# Nanobody swaps at the interface with an SRPBCC family protein

The target is an SRPBCC family protein from Bacillales.

Target sequence: MIEWKEEVVIKQHIEKVWELFSEENKQRIMPKVESSKLVHEEPGMVGSKYVEKYREGKRVETYIVEVKGYEDLPHFKYKRISFVLAHAFEVDLSFQLEKISENETRFIYAGSNKGLNFVGKALMKLGGQKNNLKVVYEFLERVNNEALLEN

Starting nanobody, numbered sequentially: QVQLQESGGGLVQAGGSLRLSCAASGTIFGRVVFGWYRQAPGKERELVAGILNERNADYADSVKGRFTISRDNAKNTVYLQMNSLKPEDTAVYYCAVYSLGKTDPRAVEVYWGQGTQVTVSS

All structures and effects on binding are estimates from structure prediction, not measurements.

## CDR3 and the target's strands

The first mutant combines R106Y and V108I in the binder's CDR3, and its predicted affinity is about unchanged. R106 rests against the target's Y54, F83 and L85, whereas the tyrosine finds no stable partner. I108 keeps valine's contact with target F89 but loses the backbone hydrogen bond to R59. The starting nanobody remains the template, the best design so far on which each mutant is built.

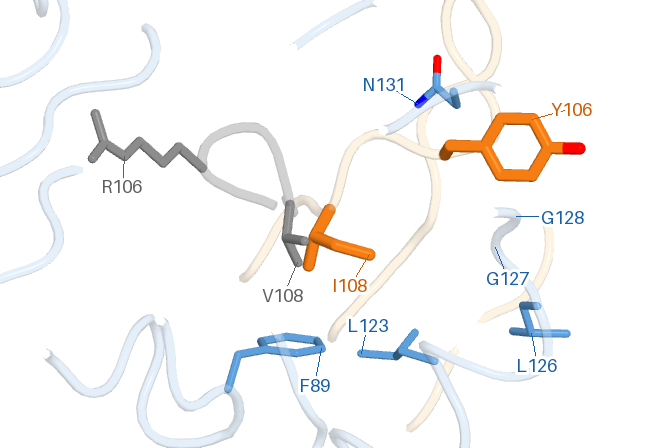
R106Y and V108I near target F89, L123 and L126, with the old binder overlaid on the new pose, old side chains gray, new ones orange and target residues blue. Here and below, any dashes link polar atoms that lie close in one sampled model; the discussion ignores those that don't recur across predictions.

Pairing V108I with neighboring A107S is computed to be neutral. Serine hydrogen-bonds to target E56, which alanine only grazes, and I108 adds L85 while keeping F89 and R59. The added contacts bring no evident benefit, and neither swap is kept.

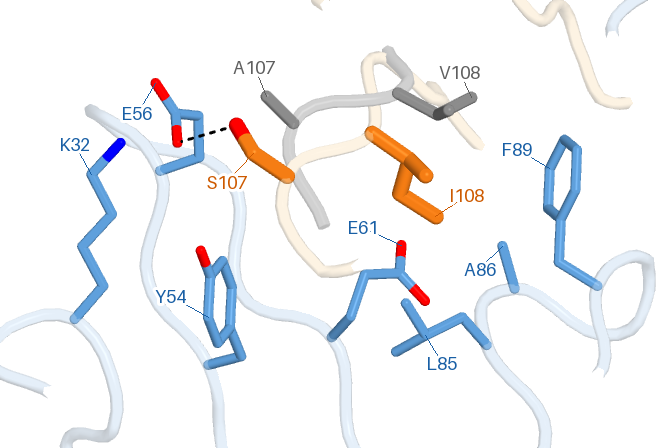
V108I and A107S with target Y54, E56, L85 and F89.

D104E with R106Y, both in CDR3, is also expected to bind about as well as the template. Glutamate leans on target Y54, giving up aspartate's hydrogen bond to it and the contact with V135. This time Y106 lies among the target's F83, V91, L93 and N113, so its placement seems to depend on its neighbors. The template stands.

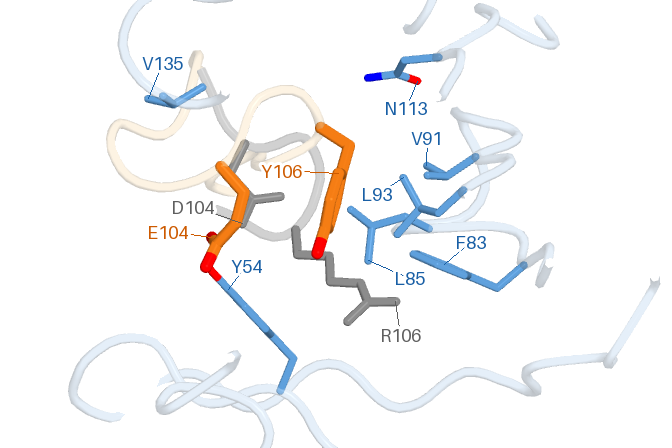
R106Y and D104E with target Y54, F83, V91 and L93, the old binder overlaid on the new pose.

## The base of CDR3 and the target's H87 loop

The CDR3 swaps Y98F and T103G decrease predicted affinity. Y98 hydrogen-bonds to the backbone of target A86 and touches A88, V119 and L123. Phenylalanine, lacking the hydroxyl, loses that bond and A88, and the binder's framework loses its Y37 bond to target N117. Position 103 hardly reaches the target before or after.

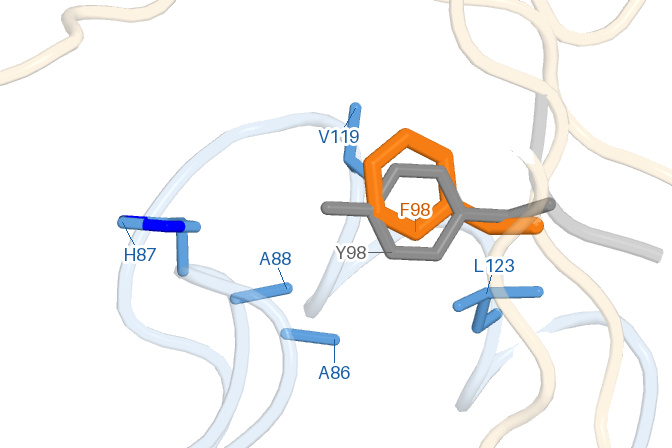
Y98F with target A86, H87, V119 and L123.

Y98H with the same T103G is computed to be unfavorable too. The shorter histidine retains only target V119 and L123, and binder Y37 loses its bonds to H87 and N117. Tyrosine's reach and hydroxyl probably help anchor this region, although the shared glycine could account for both results. Neither mutant is kept.

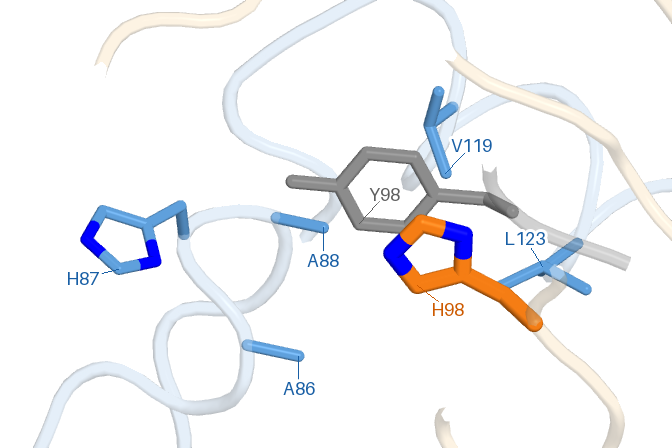
Y98H with target A86, A88, V119 and L123.

## The middle of CDR3 and the target's nonpolar surface

S99G with R106Y, both in CDR3, is expected to enhance affinity and becomes the template. Y106 nestles against the target's M30, Y54, F83 and L93, a largely nonpolar setting suited to an aromatic ring, and its backbone hydrogen-bonds to Y54. Position 99 only brushes target L123 either way. Since R106Y gives no gain with its earlier partners, glycine may let the loop seat the ring better.

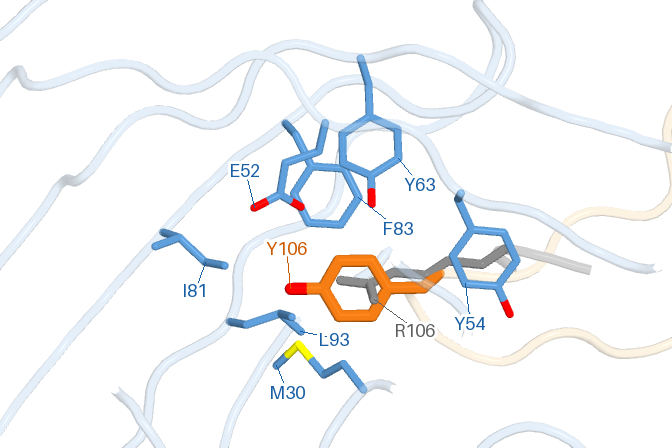
R106Y with target M30, Y54, F83 and L93.

Predicted affinity decreases sharply with G50W in CDR2 and Y106K in CDR3, and the mutant is discarded. No reliable binding arrangement emerges, so any explanation is tentative. Tryptophan may crowd target F118 and V119, which glycine just skirts, while lysine replaces a ring in nonpolar surroundings with a charge.

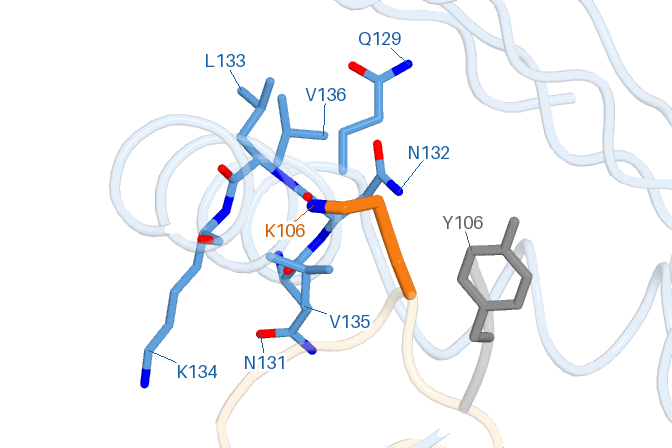
Y106K near target N131, K134 and V135, the mutant overlaid on the template's pose.

The CDR3 mutant carrying D104I and V108I is expected to be a stronger binder, and both swaps are carried forward. Position 104 sheds its charge and moves from target V135 to E138 and F139. I108 keeps target L85 and F89 and trades A86 for L123. Earlier mutants with V108I or D104E are neutral, which suggests that a hydrophobic residue at 104 matters, perhaps together with I108.

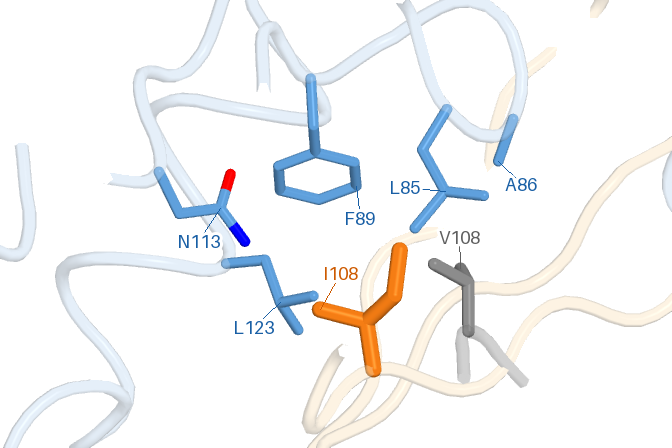
V108I with target L85, F89 and L123.

R31S in CDR1 with Y106D in CDR3 is expected to hurt, and the template is retained. Serine scarcely reaches target L126, against which arginine lies. In the current template, Y106 contacts the target's Y54, Y63, F83 and L85 and hydrogen-bonds to Y63, whereas aspartate makes only a backbone bond to Y54. A short, charged side chain probably fills this site poorly.

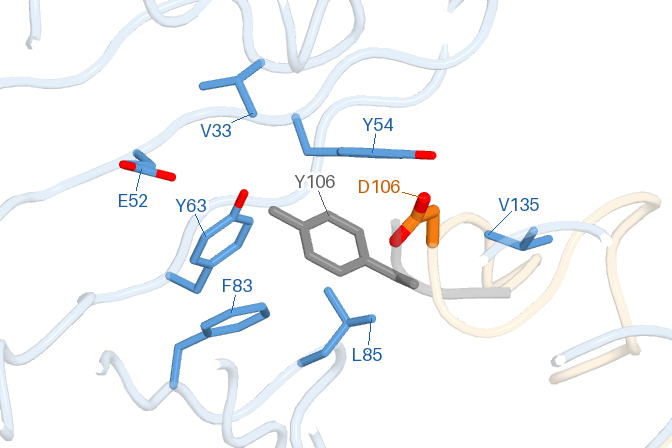
Y106D with target Y54, Y63, F83 and L85.

Swapping in G101S and P105D, both in CDR3, lowers predicted affinity, so neither is adopted. Serine loses glycine's backbone bond to target N131. Aspartate trades proline's contact with target M30 for a salt bridge to K134, while binder L100 and T103 lose contacts. The new charge pair apparently cannot offset these losses.

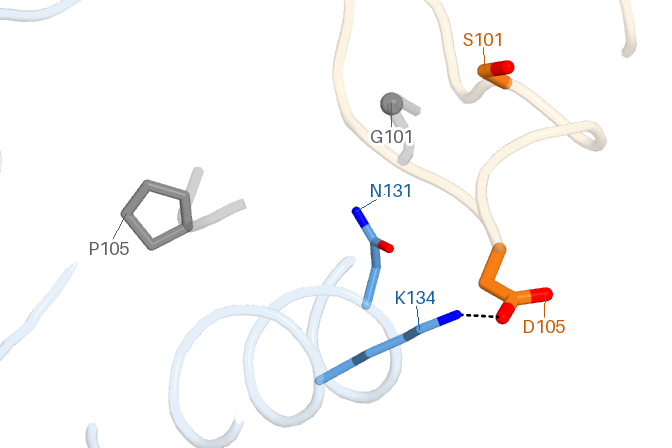
P105D and G101S with target N131 and K134, the old binder overlaid on the new pose.

## The end of CDR3 beside target E61 and A86

P105V with V110Q, both in CDR3, is computed to be strongly unfavorable and is dropped. V110 sits against the target's E61 and A86. Glutamine keeps A86 and gains a backbone bond to R59 but leaves E61. V105 loses target M30, and binder Y98 loses A88 and F89, suggesting a disturbance that spreads along the loop.

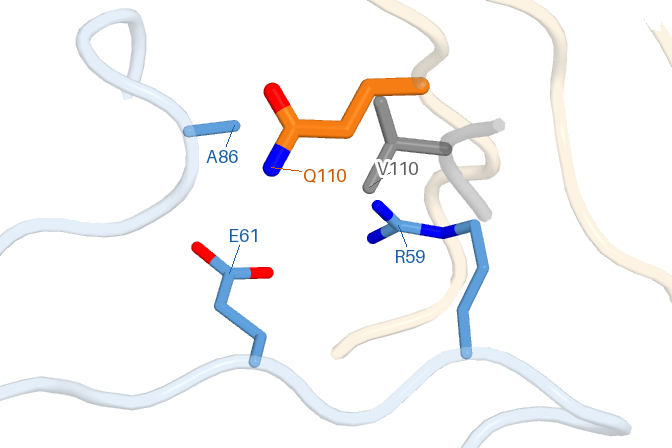
V110Q with target R59, E61 and A86.

The CDR3 mutant with G99M and V110E is expected to be a much weaker binder and is also set aside. E110 still touches target A86 but brings a negative charge close to E61, a likely repulsion. Methionine finds no lasting contact and removes glycine's flexibility. The binder shifts, and its Y37 parts from target H87 and N117.

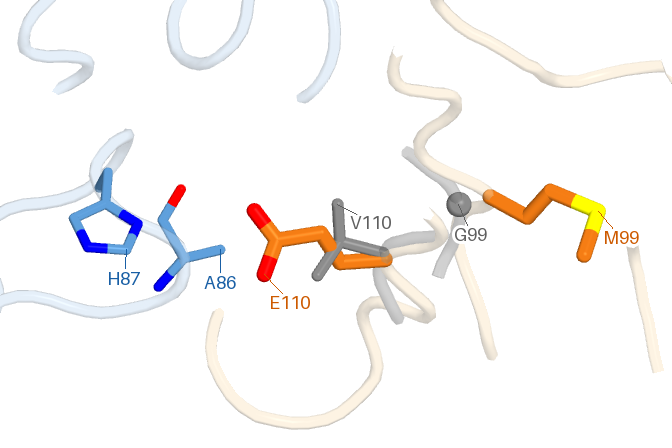
V110E and G99M with target A86 and H87, the old binder overlaid on the new pose.

Y106R with V110T is expected to reduce affinity greatly, leaving the template in place. Arginine reproduces tyrosine's contacts, including the bond to target Y63, so lost partners at 106 do not explain the result. Threonine is about valine's size but polar. It loses target E61, as does binder W112, hinting that even a small increase in polarity at 110 is costly.

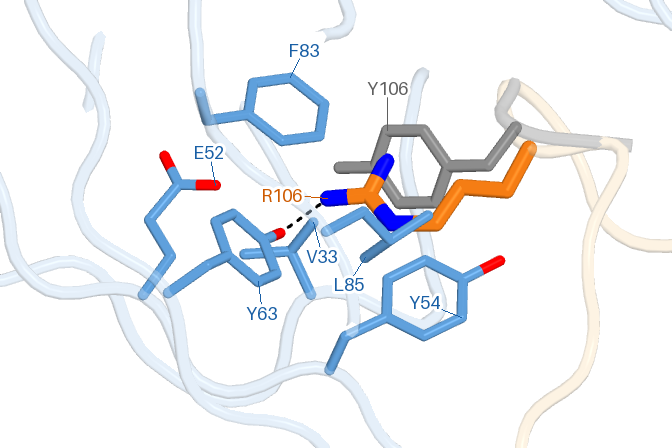
Y106R with target Y54, Y63, F83 and L85.

## CDR3 between the target's strands and helices

Predicted affinity increases with K102R and P105N in CDR3, and this mutant becomes the template. Position 102 has little contact before or after. N105 leaves proline's partner, target M30, for W4 and V135, and hydrogen-bonds to N132 and, through its backbone, N113. The binder shifts, bringing T103 against target F89 and L123 and I104 against M124, while Y37 loses its bond to N117. A neutral amide may suit these polar partners better than the aspartate or valine tried earlier, though K102R could contribute.

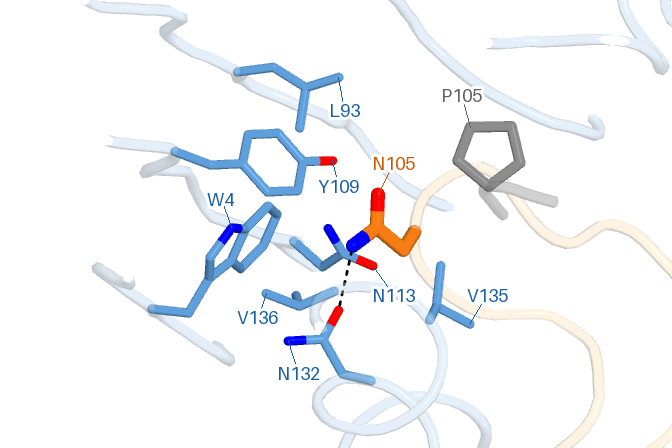
P105N with target W4, N113, N132 and V135.

A57M in CDR2 with V110R in CDR3 produces a large decrease in predicted affinity and is not kept. Position 57 stays at the fringe of target F118. Arginine forms a salt bridge with target E61 and bonds to the A86 backbone, but the binder shifts and its framework Y37 and R45 lose target H87. Even a complementary charge seems a poor substitute for compact valine.

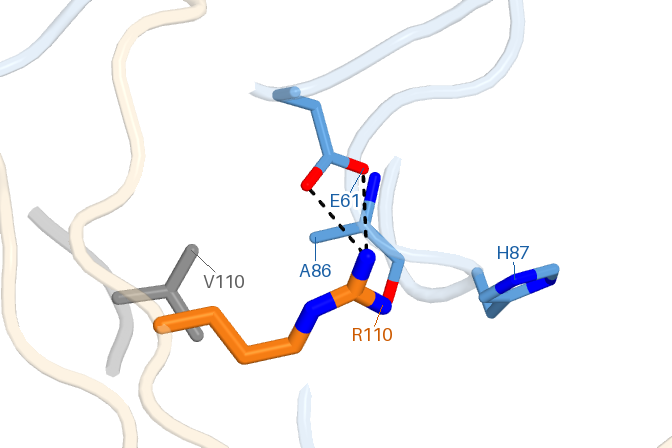
V110R with target E61, A86 and H87.

R31T in CDR1 with I108G in CDR3 is expected to hurt substantially, so the template stays. Position 31 is marginal to target L126 in both designs. Glycine keeps the backbone bond to target R59 but loses the one to Y54, along with isoleucine's packing against Y54, E61 and L85. The binder shifts, plausibly because that side chain braces the loop.

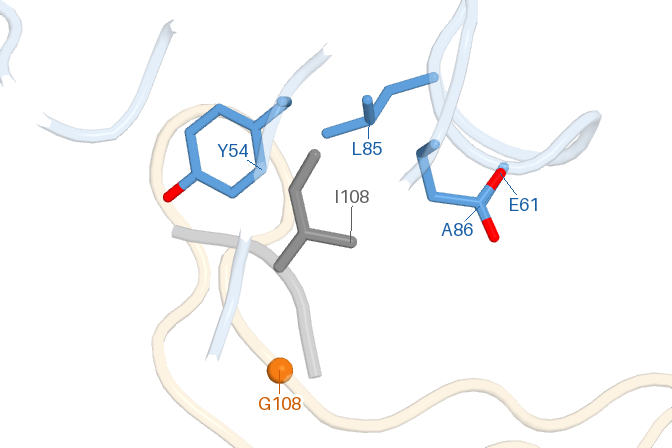
I108G with target Y54, E61 and L85.

## The interface as a whole

The best design carries S99G, K102R, D104I, P105N, R106Y and V108I. Its interface is modelled with confidence, and it is expected to be a much stronger binder than the starting nanobody.

Final sequence: QVQLQESGGGLVQAGGSLRLSCAASGTIFGRVVFGWYRQAPGKERELVAGILNERNADYADSVKGRFTISRDNAKNTVYLQMNSLKPEDTAVYYCAVYGLGRTINYAIEVYWGQGTQVTVSS

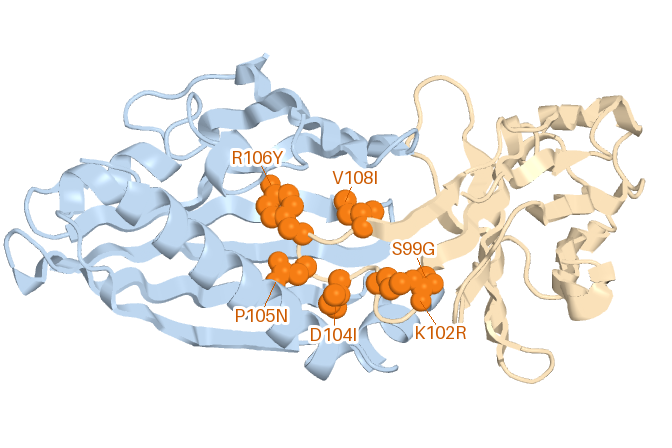
The final complex, with the target pale blue, the binder pale orange and the changed side chains as orange spheres.

Because every mutant carries paired swaps, preferences at single positions are inferred. The predictions favor a CDR3 that fills the target's nonpolar surface and satisfies nearby polar groups. Binder position 106 suits tyrosine, among target M30, Y63, F83 and L93, with flexible glycine at 99. Isoleucine suits 104, near target M124, and 108, against Y54 and L85. Position 105 favors asparagine, bonding to target N113 and N132.

Binder Y98 and V110 are best retained beside target A86, as are framework Y37, R45 and W112 around target H87, and L47 against F118 and V119. The predictions disfavor polar or charged replacements at 110, charge at 106 once tyrosine is seated, glycine at 108, and possibly bulk at 50 or 99. New salt bridges appear not to pay when established contacts are lost.